The target was the spore germination protein from Clostridium sp. AF27-2AA, or possibly one domain of it.

Target sequence: MISLAITILSPINSTIAVDTALFRIQGNVVNTIGFVLLGTQTVGYVYAGSYRNGYTDFFIRTALGNPAVTANTEIFIIANIELQ

Starting nanobody, numbered sequentially like the target: QVQLQESGGGLVQPGGSLRLSCAASGSTISGKIVGWYRQAPGKQREPVAISWEGRPPNYAEPVKGRFTISRDNAQNKVYLQMNSLKPEDTAVYYCWLVDKRARRLSWGQGTQVTVSS

The two are predicted to dock like this:
């Protein structure tokens, strides 16, 4: 099991694209529970994409689609990932 | 470490109500971010509700106006009141806790909610 917790400050205004991989893990993933917190008001769910070429890409999903992130917004990602 | 145990799931008719409970042990829920997520058969996990101390709760769009999250810090419990239940609410419901200071995520074993005639 891989446990991760990452804190990032956004250096510029940007939009987090829901169809772009947020990060990548080597291996096939059998289970994921994870969240991304955008500042203090918006939450996303971390989910695993298809296993391809020895890697699994991870994405976010929110009720708001592509969440906008202003400069100096704290982005906190926390997840537990089970590999096959 | 924090241990979470869900209860209160069951079989209910459409339009009915259930109240889920999540008992925490091994640490206080005070000062933590707590919530619920669910997973229906063949679907990805999805957030349901989030409780922040000192702020209004957040809800996923499909449950707004029907579900209410609350917490009881003295009893170290989190609740989810589910009203006007629909068949599409059928899922296993999980309680979770994030401790940002300790950088830890915990979740329970889940409780089954089934909404059918």

All structures and outcomes here were predicted by a model, and none was tested experimentally.

The first step was R104->W in the binder's CDR3, where the arginine only grazed target I78. The variant was predicted to be a worse binder than the starting design, which remained the current lead. It could not be placed reliably on the target, and so faint an original contact offered little explanation.

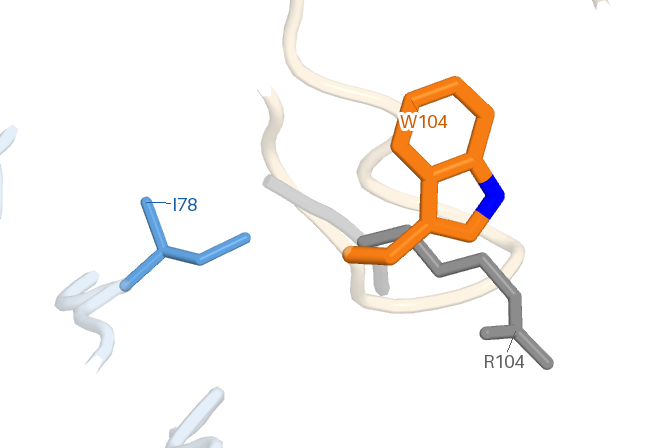
R104->W near target I78, with the old side chain in gray, the new one in orange and target residues in blue. Each close-up shows one of several predicted models, with close polar atoms joined by dashes; the text goes by what most predictions agree on, which may be fewer bonds.

Next came K100->L, also in CDR3. The lysine formed a salt bridge with target E74 and lay against F76. The mutant was expected to bind less avidly than the current lead, and no dependable pose emerged. Leucine could suit an aromatic neighbor, but it had no charge to offer E74.

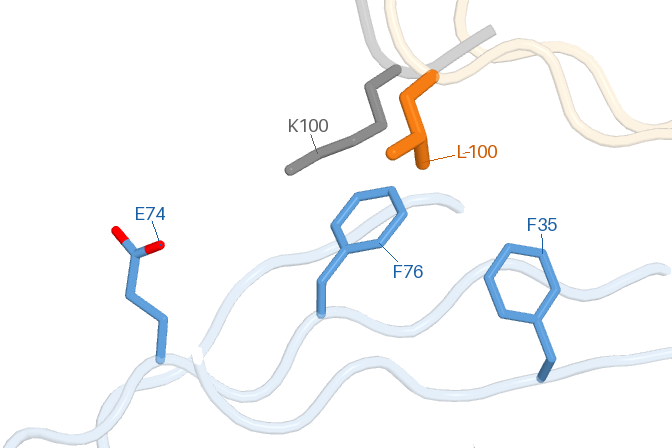
K100->L with target F35, E74 and F76.

L105->I altered a CDR3 leucine nestled among target I33, F35, I78 and A79. Engineered into the current lead, it greatly loosened predicted binding and left the docking uncertain. The two side chains were equal in size, so branching nearer the backbone probably fitted this hydrophobic patch less well.

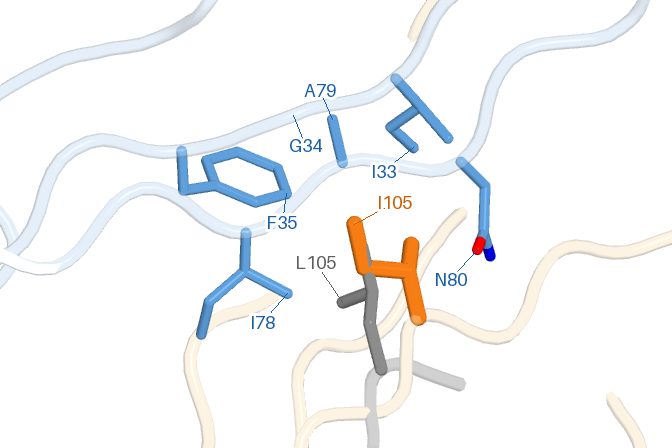
L105->I with target I33, F35, I78 and A79.

In CDR1, I33->E replaced a binder isoleucine that just brushed target L37. This variant was a far worse binder in the model, with no trustworthy pose. A likely cost was bringing a negative charge up to a nonpolar surface.

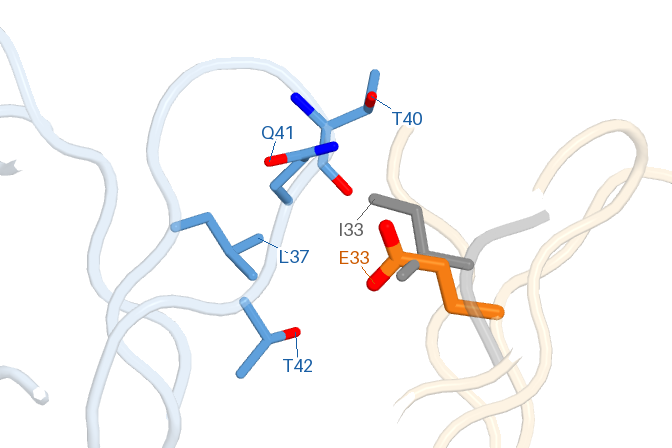
Binder I33->E with target L37, T40, Q41 and T42.

We then come to CDR2 and W52->Y, where the tryptophan had rested on target L37 and T40. The mutant was expected to bind more avidly, and it became the current lead. Tyrosine kept L37 and exchanged T40 for V43. Elsewhere, binder I33 reached target V43, Q44 met target V30, and R45 formed a salt bridge with target E82, although binder W107 lost target I33. The smaller, hydroxyl-bearing ring may have let the whole nanobody settle more snugly.

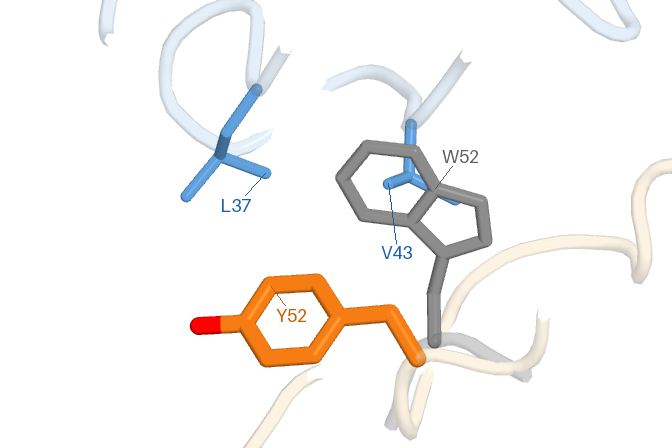
W52->Y, superposed, with target L37 and V43.

Y52->F removed the hydroxyl from that tyrosine, which lay against target L37 and V43. The edit loosened predicted binding. Phenylalanine touched T40 instead, while the binder lost its R45 salt bridge and the contacts of its I33 with target V43 and its Y37 with target F35. A smaller ring alone was apparently not enough. The hydroxyl seemed to matter, though no hydrogen bond to the target explained why.

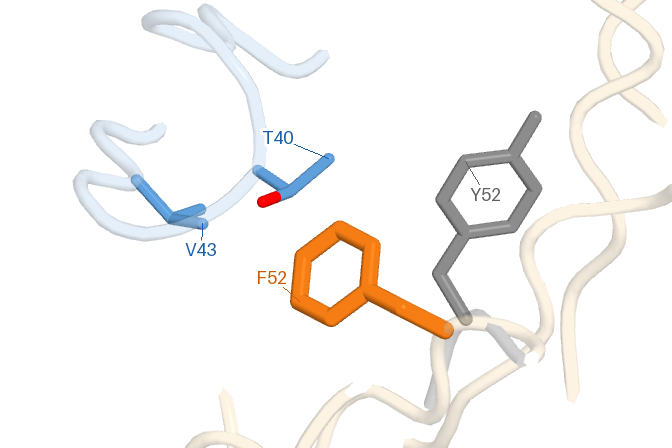
Y52->F, superposed, with target T40 and V43.

Back in CDR3, L105->A shortened the leucine, which now touched target F35, I78, A79 and N80. The variant was predicted to be a far worse binder than the current lead, and its position on the target was unresolved. A lone methyl group presumably left much of the patch uncovered.

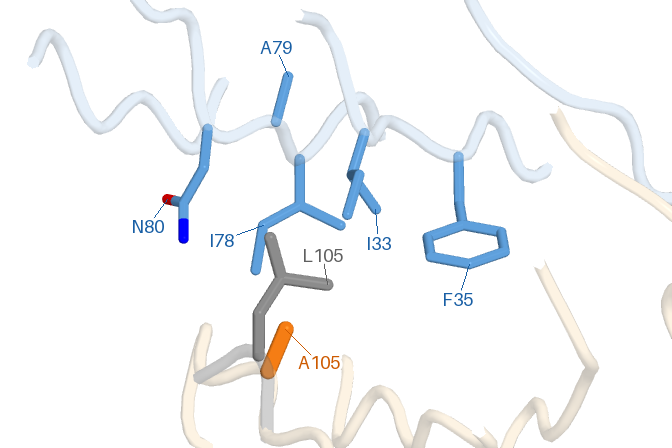
L105->A, superposed, with target I33, F35, I78, A79 and N80.

L105->Q put a polar side chain in place of the same leucine, among the same neighbors. This mutant was expected to bind far less avidly, again without a credible pose. Glutamine had the reach, but burying its amide against mostly nonpolar residues was probably costly.

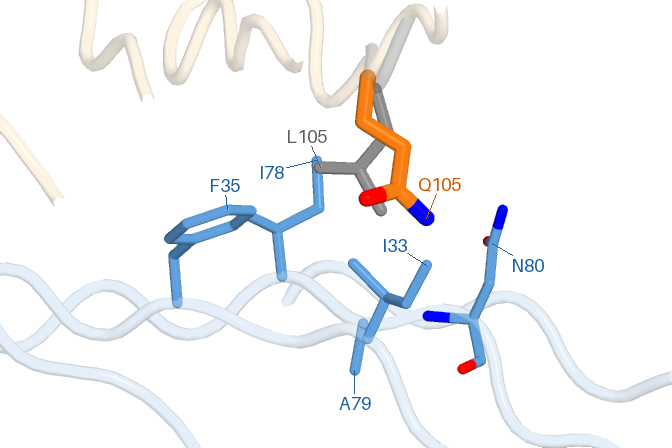
L105->Q, superposed, with target I33, F35, I78, A79 and N80.

The next step was N58->S in CDR2. The asparagine hydrogen-bonded to the backbone of target V43 and R61 and leaned on T62. Engineered into the current lead, the edit loosened modelled binding. Serine held no lasting contact with the target. Binder W107 regained target I33, but binder I33, Y37 and Q44 each lost a contact. Serine was probably too short to bridge the two stretches of backbone as the amide had.

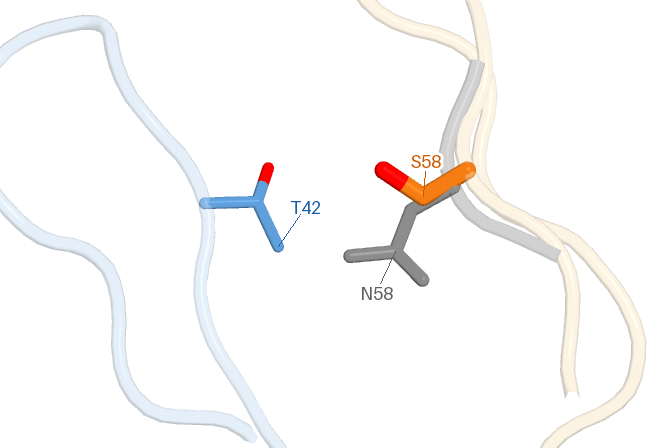
N58->S, superposed, with target T42.

R104->L returned to the CDR3 arginine that skimmed target I78. The variant was computed to be a worse binder. Leucine also only skimmed I78, but the pose shifted: binder R45 rearranged its hydrogen bonds around target N31 and T32, the backbone of L105 bonded to target N80, and binder I33 and Q44 lost contacts. With both hydrophobic replacements faring worse, arginine may have helped indirectly, perhaps by supporting the loop's shape.

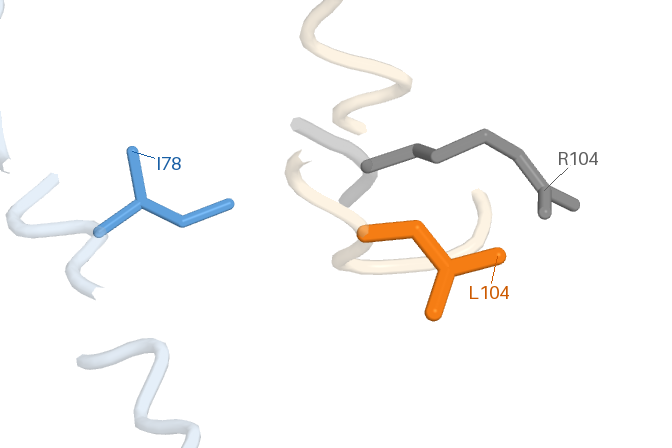
R104->L with target I78.

K100->L was then tried with Y52 in place, where the lysine touched target L37 and F76 and paired with E74. The mutant was expected to bind far less avidly than the current lead, and it found no convincing pose. Both backgrounds thus suggested that a hydrophobic side chain could not make up for the salt bridge.

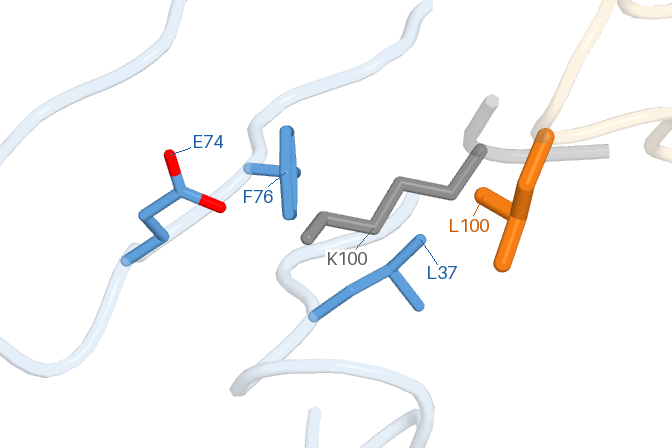
K100->L with target L37, E74 and F76.

L105->I was also revisited, with the leucine lying against target F35, I78, A79 and N80. Here it loosened predicted binding, though less severely than before. Isoleucine kept I78, A79 and N80 but traded F35 for target I33. Binder Y52 and W107 gained contacts, while R45 lost its salt bridge and its backbone bond to target N31. The altered branching seemed to disturb the fit well beyond its own site.

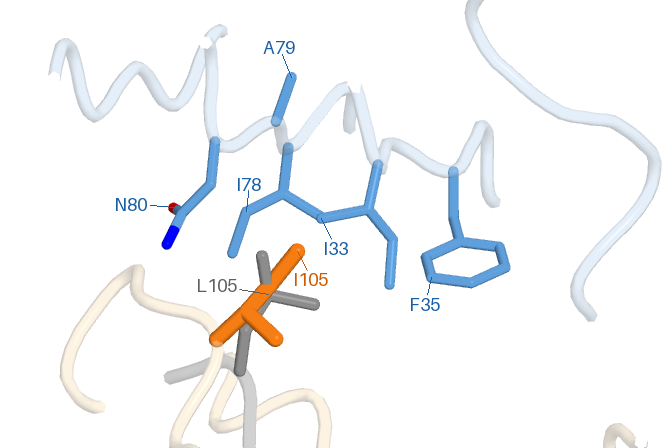
L105->I with target I33, F35, I78, A79 and N80.

L105->F offered those same leucine contacts an aromatic ring. The variant was predicted to be a far worse binder and could not be docked with any certainty. The ring was probably too bulky and rigid, so this site appeared to select for shape as well as hydrophobicity.

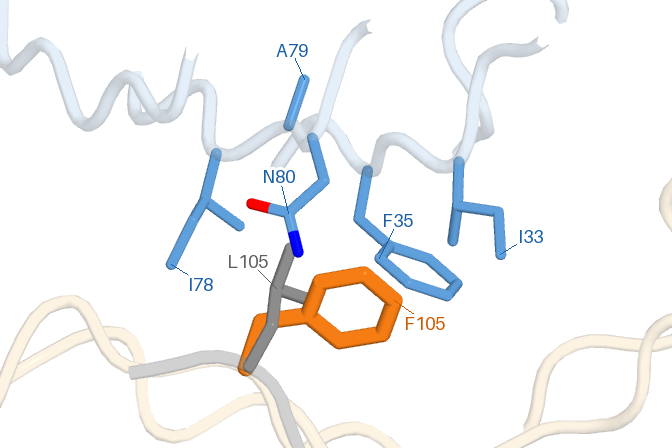
L105->F, superposed, with target I33, F35, I78, A79 and N80.

W96->S replaced a CDR3 tryptophan that lay across target I33 and F35. The mutant was expected to bind far more avidly, and it became the current lead. Serine still touched F35, while binder I33 now reached F35 too and W107 recovered target I33. Binder K100 lost its contact with target L37, and R103 its hydrogen bond to T7. The tryptophan had plausibly crowded the interface, and removing it let neighboring side chains close in on the hydrophobic surface.

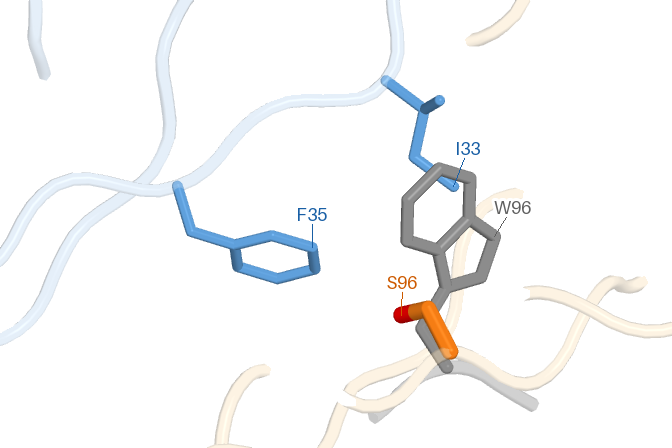
W96->S with target I33 and F35.

In CDR2, R55->S changed an arginine that hydrogen-bonded to the backbone of target T40 and rested against Q41. The edit roughly preserved predicted binding and was not carried forward. Serine bonded to the backbone of Q41 instead, binder Y52 gained a contact with Q41, and binder Q39 lost its hydrogen bond to target N31. One backbone bond seemed to stand in for another, with no evident need for the charge.

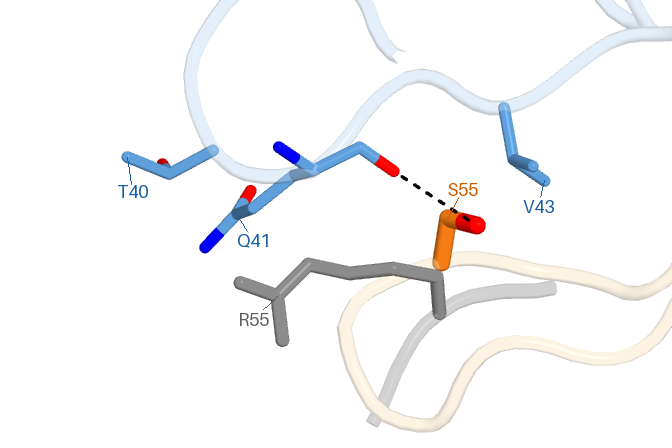
R55->S with target T40, Q41 and V43.

I50->L swapped a CDR2 isoleucine that covered target F35, V43, G44 and Y45. The variant was a worse binder than the current lead in the model. Leucine touched the same residues, and binder R103 even regained its bond to target T7, so the contacts did not explain the result.

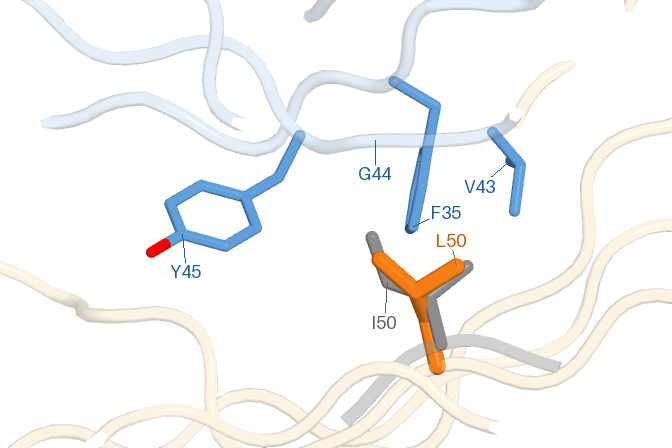
I50->L with target F35, V43, G44 and Y45.

R103->M altered the CDR3 arginine that lay against target A5 and hydrogen-bonded to its backbone. The mutant was expected to bind far less avidly, and no reliable pose was found. Methionine retained a long, flexible chain but could not donate that bond, which may have anchored the loop.

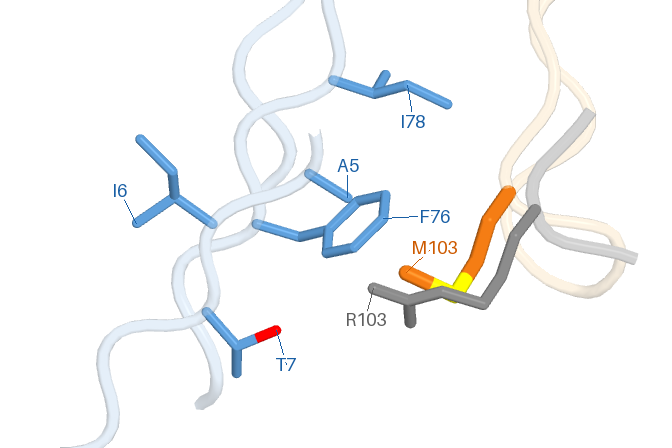
R103->M with target A5, I6, T7, F76 and I78.

The best design overall therefore carried W52->Y and W96->S. It was predicted to bind far better than the starting nanobody, with moderate confidence in the modelled interface.

Final sequence: QVQLQESGGGLVQPGGSLRLSCAASGSTISGKIVGWYRQAPGKQREPVAISYEGRPPNYAEPVKGRFTISRDNAQNKVYLQMNSLKPEDTAVYYCSLVDKRARRLSWGQGTQVTVSS

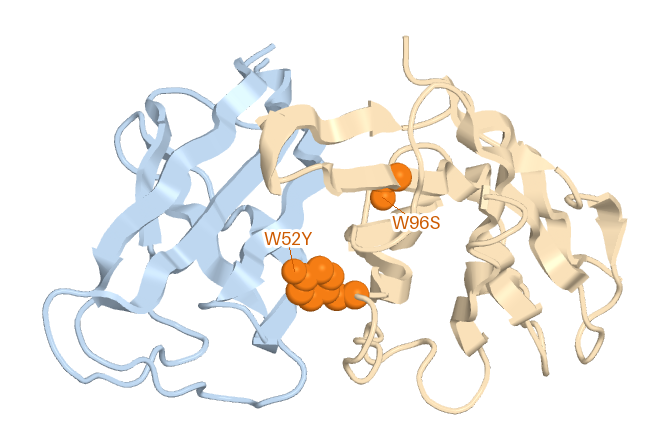
The final complex, with the target in pale blue, the binder in pale orange and the side chains that differ from the start as orange spheres.

So what did this target want? The predictions favored a close hydrophobic fit over its strands, around I33, F35, L37, V43 and I78. On the binder, that meant leucine at 105, isoleucine at 50 and tyrosine at 52, with isoleucine rather than glutamate at 33 and a small serine rather than tryptophan at 96. Binder V98 and the framework residues Y37, P47 and W107 added to that surface, and framework R45 paired with target E82, though none of these was varied.

Around this core, the predictions favored polar anchors on the binder: lysine at 100 for target E74, arginine at 103 for the backbone of A5, and asparagine at 58 for the backbone of V43 and R61. Position 55 accepted either arginine or serine. They argued against hydrophobic replacements at 100, 103 and 104, against crowding target F35, and against assuming that a near-identical side chain would do at 50, 52 or 105.